Scientist: The target is the histidine biosynthesis bifunctional protein HisIE from an Armatimonadota bacterium, possibly just one domain. Its site spans helices, strands and loops.

The target sequence is: MRRVPPQRGGHLETLLSTLKFNEQGLIPCVFQEAATGQVVTLAYMNREALKRTLETGKVHVYRRSHGRVMMKGETSGNTQEVREIRADCENNSLLILIEMAGPGCHTGAHHCYMSTYDQALDAFAPRELRPFGGG

The starting minibinder, 69 residues long, is: GELTFDERFDRLFERGEEAAPEIESEEEADALFDALAAELFPEQSRILRALPSIIRQVFLRAVEEARRQ

A model of the two together, with the target as the first chain:
Amino acid sequence: MRRVPPQRGGHLETLLSTLKFNEQGLIPCVFQEAATGQVVTLAYMNREALKRTLETGKVHVYRRSHGRVMMKGETSGNTQEVREIRADCENNSLLILIEMAGPGCHTGAHHCYMSTYDQALDAFAPRELRPFGGG
Amino acid sequence: GELTFDERFDRLFERGEEAAPEIESEEEADALFDALAAELFPEQSRILRALPSIIRQVFLRAVEEARRQ
Repeated sequence: MRRVPPQRGGHLETLLSTLKFNEQGLIPCVFQEAATGQVVTLAYMNREALKRTLETGKVHVYRRSHGRVMMKGETSGNTQEVREIRADCENNSLLILIEMAGPGCHTGAHHCYMSTYDQALDAFAPRELRPFGGG
Repeated sequence: GELTFDERFDRLFERGEEAAPEIESEEEADALFDALAAELFPEQSRILRALPSIIRQVFLRAVEEARRQ
């Protein structure tokens, strides 16, 4: 009868190594509100940010402008709870379904995609959006 | 119960590999993953479902490799 060999530590690090972080050690992440399906923003995680996100269930990102990992909403209290994390077919990016306690964009808007390409203007122009899902 | 998150994550794989000789199908391995995740991460089982393709696939591969030994 075959026996199961003893486990060695490091399984979380092994999981993280299946993802393809870029040359700066970052993986792009699309954030989507779980209740409405609204795409909220795109940001980046390094390995530390992803580990902290998994450990706490709260979104952590690498802020290139600050050169460090930050919890979304750490100052405002508008944290984002992780509902689900998906990887794309080549492990190059993550889709993160979240529950939000407040605005999803640093501008104070619900999400960051408030402009649409207007073909007649050949330019991006403001769009009016209704919440998806009514929540 | 005072295992860290990393230790619980390691325990998931330890338990899977220990059970591997008795696993006869991918469906059984998949069911084992669900049961162990619920046991080891009662507050975080939602998060483990959040990476089901990656975590589950690595777990299934680890169980299969242990079955071969």

Colleague: The binder's first and fourth helices meet the target around its His11, Leu12 and Leu15. All structures and outcomes here are computed predictions, plausible but unverified by measurement.

Scientist: Binder Ile55 and Val58 both rest on target Leu15. Is the I55V+V58Q variant likely to gain or lose affinity?

Colleague: It is predicted to gain a great deal, and becomes the parent sequence for what follows. Gln58 stays against target Leu15, while Val55 only grazes it. Binder Pro52 now meets target Ile85, and binder Ser53 hydrogen bonds to target Glu84. The smaller valine may let this segment settle closer, though neither substitution is isolated.

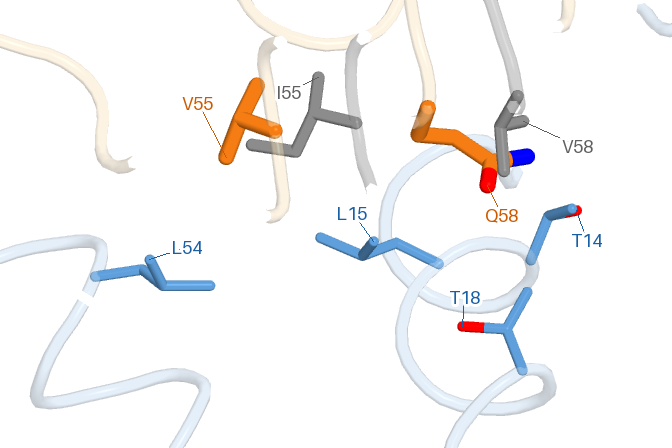
I55V+V58Q beside target Thr14, Leu15, Thr18 and Leu54, with old side chains gray, new ones orange and target residues blue. Throughout, dashed lines are the polar contacts of just the one model drawn; the discussion ignores those that don't recur across predictions.

Scientist: Binder Phe9 and Phe13 lie against target His11, Asp10 hydrogen bonds to it, and Ile47 touches target Gly57. How would F9L+D10E+F13M+I47L fare against the parent sequence?

Colleague: Far worse, by prediction, with no reliable bound arrangement. Removing two aromatic rings while lengthening the aspartate may spoil the fit around target His11.

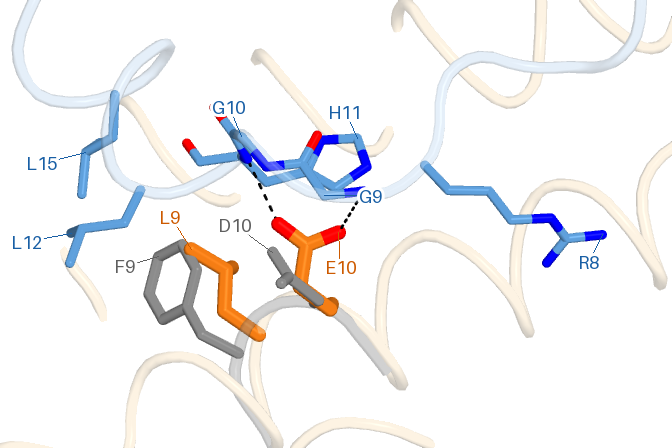
F9L+D10E near target Gly9, Gly10, His11 and Leu12.

Scientist: Binder Ser53 bonds to target Glu84, and Ile54 contacts target Leu15, Ile85 and Arg86. Binder Ala35 and Gln57 make no steady contact. What does A35E+S53G+I54L+Q57D do to affinity?

Colleague: Predicted affinity decreases. The binder shifts, Gly53 lacks the bonds to target Glu84, and Pro52 leaves target Ile85, although Leu54 keeps its backbone bond there. Losing the serine hydroxyl plausibly contributes.

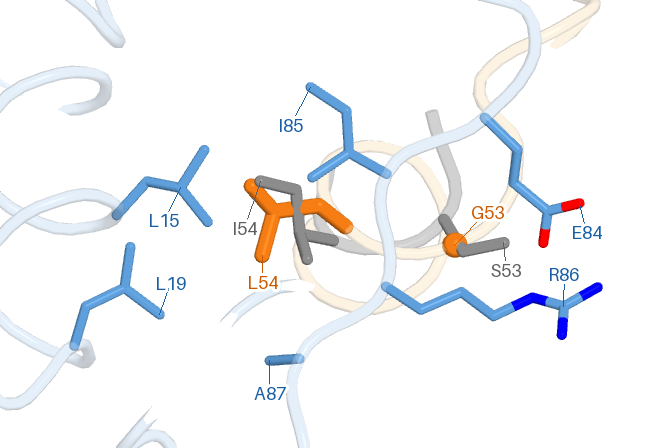
S53G+I54L near target Leu15, Glu84, Ile85 and Arg86.

Scientist: Binder Glu17 just brushes target His11, and binder Glu18 has no lasting contact. Is E17P+E18Y a better or worse binder than the parent sequence?

Colleague: It is expected to bind far worse, and cannot be placed with confidence. Proline lacks the backbone amide hydrogen that a helix uses, so it may distort the binder's first helix.

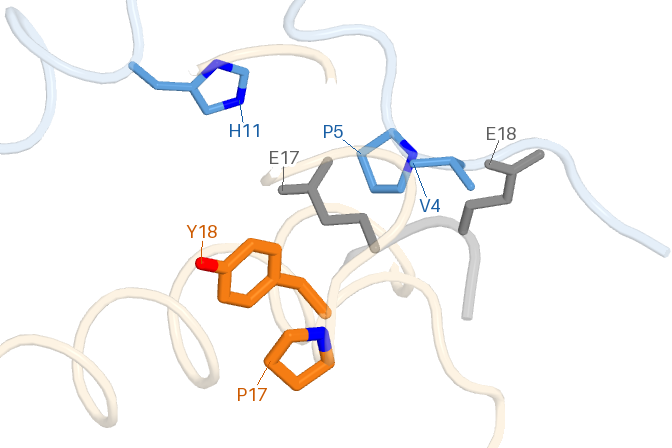
E17P+E18Y laid onto the parent sequence's pose, near target Val4, Pro5 and His11.

Scientist: Binder Ile54 shares a backbone hydrogen bond with target Ile85, and Arg61 grazes target Thr18. Does I54V+R61K cost or gain us anything?

Colleague: It costs predicted binding. Val54 touches target Leu15 and Ala87 but loses that bond, and Lys61 has no steady partner. Binder Ser53 trades target Glu84 for the Ile85 backbone. Valine may be too short to seat this segment properly along the strand.

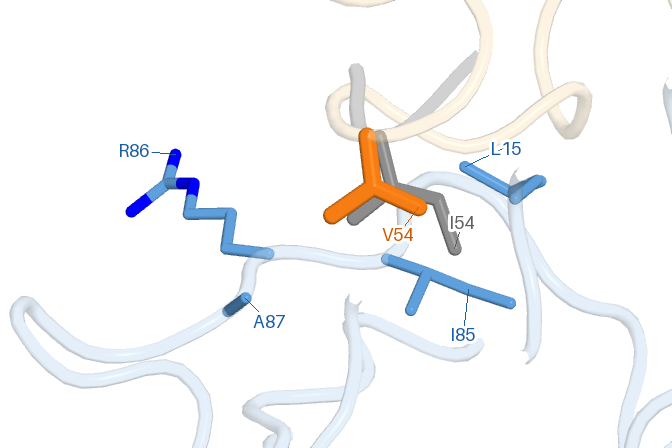
I54V beside target Leu15, Ile85, Arg86 and Ala87.

Scientist: Binder Phe9 covers target His11 and Leu12, with binder Glu17 at the fringe. Is F9K+E17G likely to gain or lose affinity?

Colleague: A large loss is predicted, leaving no dependable pose. Lysine probably suits this partly nonpolar patch poorly, and glycine may loosen the helix.

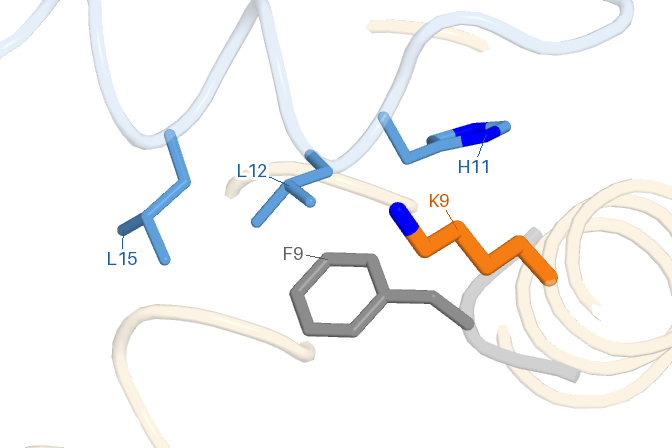
F9K laid onto the parent sequence's pose, near target His11, Leu12 and Leu15.

Scientist: Binder Asp6 sits near the like charge of target Glu55, and Ile47 touches target Gly57. Were the binder to carry D6E+I47R, how would it fare?

Colleague: Better, by prediction, so this becomes the parent sequence. Glu6 reaches target Leu12, the backbone of Arg47 bonds to target Arg83, and binder Phe9 regains target Leu15. Glutamate's extra methylene may improve packing, though its charge now lies near another acid, target Glu13.

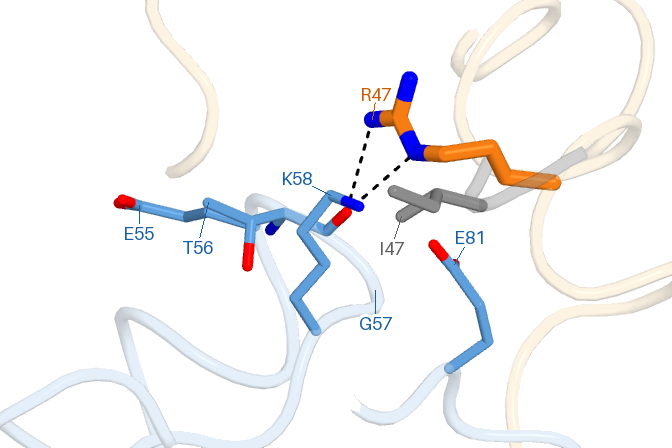
I47R near target Glu55, Thr56, Gly57 and Glu81.

Scientist: Binder Ile54 now contacts target Leu15 and Ile85 through Ala87, while binder Ala62 has no stable contact. What is the effect of I54L+A62S?

Colleague: Nothing discernible in predicted affinity, so the parent sequence stays. Leu54 retains target Leu15 and Ile85, including the backbone bond, and binder Glu14 gains a bond to target Gly9. Leucine seems large enough to preserve the main contacts.

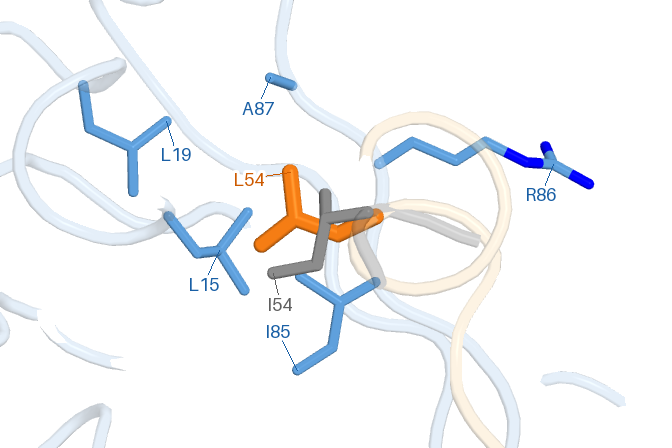
I54L beside target Leu15, Leu19, Ile85 and Ala87.

Scientist: Binder Glu6, Phe13 and Ser53 engage target Leu12, His11 and Glu84 respectively, and binder Pro21 has no steady partner. Does E6D+F13L+P21G+S53G bind better or worse?

Colleague: Far worse in the prediction, with no trustworthy placement. Earlier designs dock with Asp6, and one with Gly53, so the cause may be the lost ring, added flexibility or several losses accumulating.

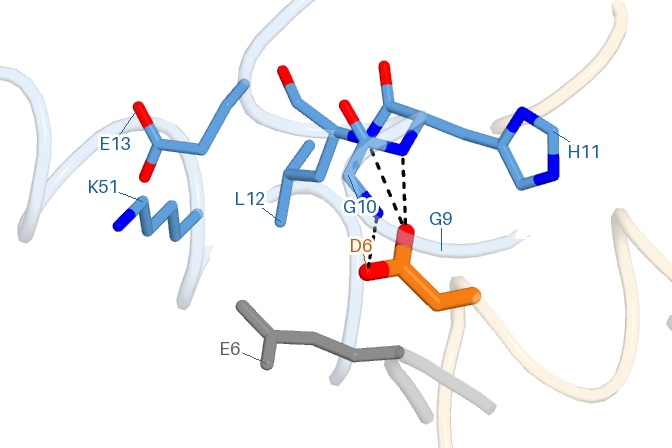
E6D near target His11, Leu12, Glu13 and Lys51.

Scientist: Binder Asp10 bonds to the backbone of target Gly10 and His11, and Gln58 lies on target Leu15. Does D10N+Q58E cost or gain us binding?

Colleague: Modelled binding is weaker. Asn10 keeps the backbone bond to target His11 but loses Gly10. Glu58 still touches target Leu15, yet the binder shifts and its Glu6 leaves target Leu12. A carboxylate probably accepts bonds from neighboring backbone amides better than neutral asparagine does.

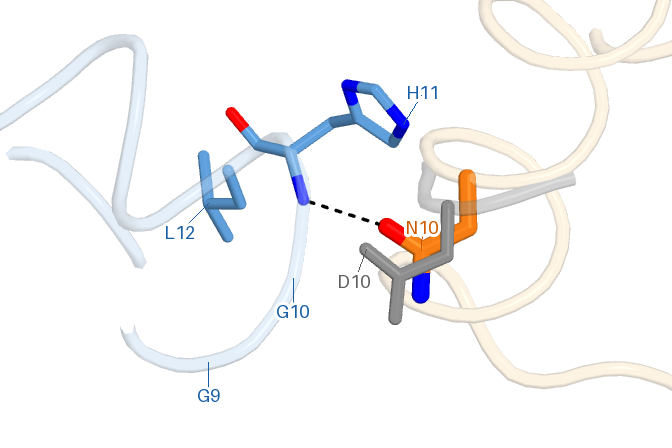
D10N beside target Gly9, Gly10, His11 and Leu12.

Scientist: Binder Phe9 contacts target His11, Leu12 and Leu15, Leu48 meets target Val82, and Gln69 meets target Arg3 and Val4. Binder Pro21 remains unengaged. Is F9W+P21E+L48Y+Q69E likely to gain or lose affinity?

Colleague: It is predicted to lose heavily, and its position becomes uncertain. The bulkier rings may crowd the interface, but no one substitution can be blamed.

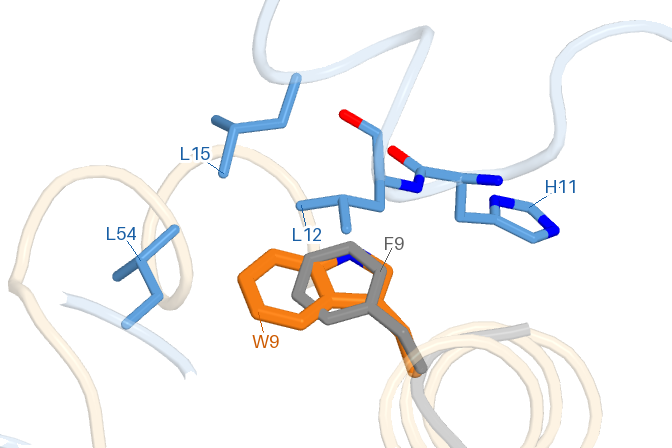
F9W near target His11, Leu12, Leu15 and Leu54.

Scientist: Binder Gln44 bonds to the backbone of target Glu55, while binder Arg15, Glu18 and Glu24 lack steady contacts. How would R15A+E18A+E24R+Q44R fare?

Colleague: It is expected to do better, and is the new parent sequence. Arg44 bonds to the backbones of both target Leu54 and Glu55, although binder Phe9 loses target Leu15. Arginine's several donors may suit the carbonyls at this helix end, and the alanines may steady the binder's own helix.

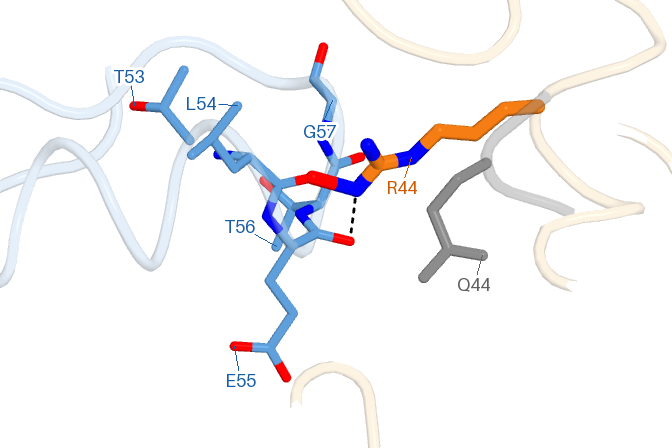
Q44R beside target Thr53, Leu54, Glu55 and Gly57.

Scientist: Binder Asp10 still bonds to target Gly10 and His11, and Gln58 still meets target Leu15. How does D10A+Q58K affect affinity?

Colleague: Computed affinity falls sharply, and no convincing complex emerges. Alanine's side chain cannot hydrogen bond, which may explain a larger loss than with asparagine, though both variants also alter binder position 58.

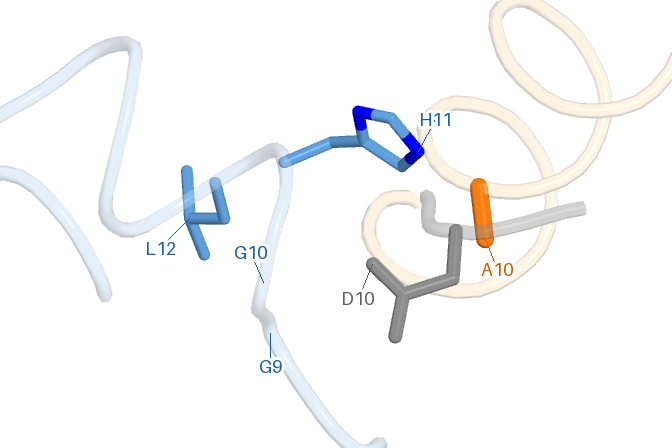
D10A beside target Gly9, Gly10, His11 and Leu12.

Scientist: Binder Leu48 skims target Arg83, while binder Ala35 and Leu40 make no lasting contact. Is A35R+L40F+L48G a better or worse binder?

Colleague: It is predicted to bind better, and takes over as the parent sequence. None of the new residues touches the target steadily, so the contacts don't explain the gain.

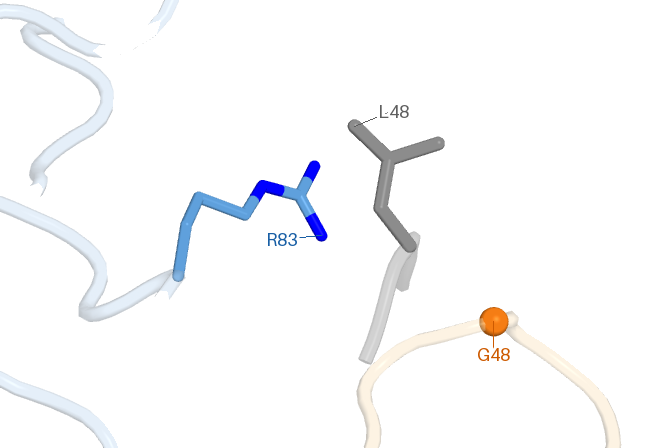
L48G near target Arg83.

Scientist: Binder Pro52 nestles against target Leu54 and Ile85, and binder Ala15 has no steady partner. Does A15R+P52H cost or gain us anything?

Colleague: It costs predicted affinity. His52 touches target Val82, Glu84 and Ile85 but gives up Leu54. Compact, rigid proline may bridge the target's helix and strand better, though the restored arginine could also matter.

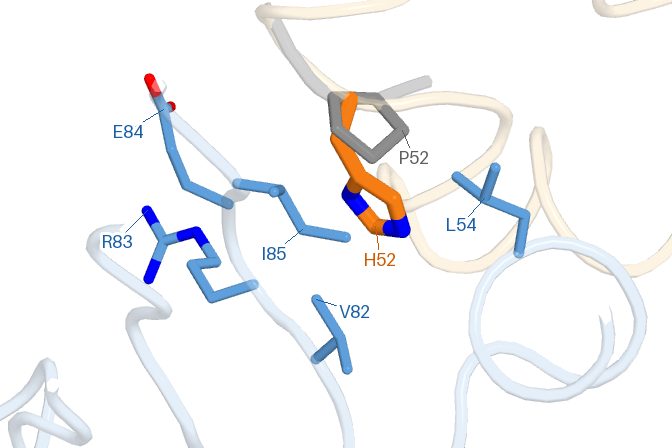
P52H near target Leu54, Val82, Glu84 and Ile85.

Scientist: Binder Glu6, Pro52, Ser53 and Gln58 contact target Leu12, Ile85, Glu84 and Leu15 respectively. Is E6M+P52I+S53W+Q58F likely to gain or lose affinity?

Colleague: The prediction is a large loss, without a reliable pose. Bulky nonpolar groups may crowd the site while sacrificing the serine's hydrogen bonding.

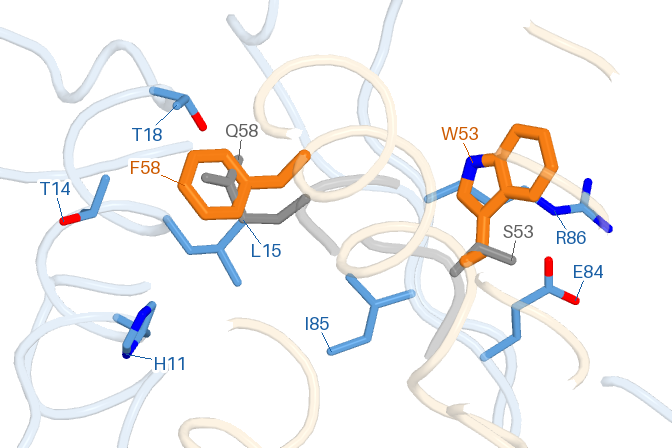
S53W+Q58F near target Leu15, Thr18, Glu84 and Arg86.

Scientist: Which design comes out best overall?

Colleague: The one carrying D6E+R15A+E18A+E24R+A35R+L40F+Q44R+I47R+L48G+I55V+V58Q. It is predicted to bind far better than the start, with a confidently modelled interface.

Its sequence is: GELTFEERFDRLFEAGEAAAPEIRSEEEADALFDRLAAEFFPERSRRGRALPSIVRQQFLRAVEEARRQ

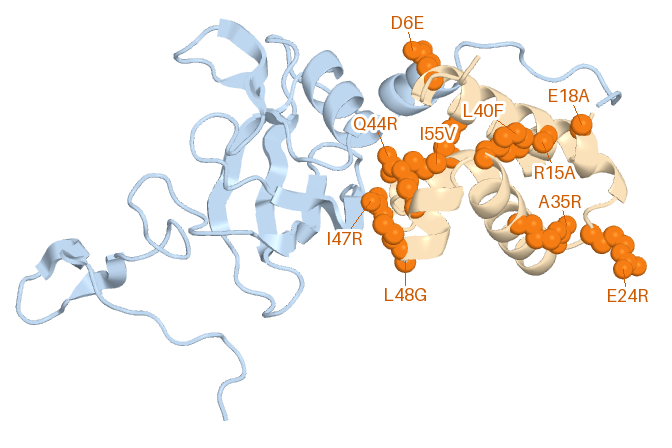
The whole final complex, with the target pale blue, the binder pale orange and side chains that differ from the start as orange spheres.

Scientist: What does this target want from a binder?

Colleague: Since substitutions come in groups, individual preferences are inferred. On the binder's first helix, the predictions favor phenylalanines at 5, 9 and 13 around target His11 and Leu12, a glutamate at 6 reaching target Leu12, and a short carboxylate at 10 for the backbone of target Gly10 and His11.

Along the target's Glu84 and Ile85, they favor a binder with proline at 52, serine's small hydroxyl at 53, and isoleucine or leucine at 54 keeping the backbone bond. Binder Val55 and Gln58 cover target Leu15, Arg44 bonds to the backbone of target Leu54 and Glu55, and the unchanged Arg49 forms salt bridges with target Glu81 and Glu99.

They disfavor variants that put new proline or glycine into the binder's first helix, replace its Phe9 or Asp10, shorten its Ile54, strip the hydroxyl from its Ser53, or add bulk at its positions 52 and 53.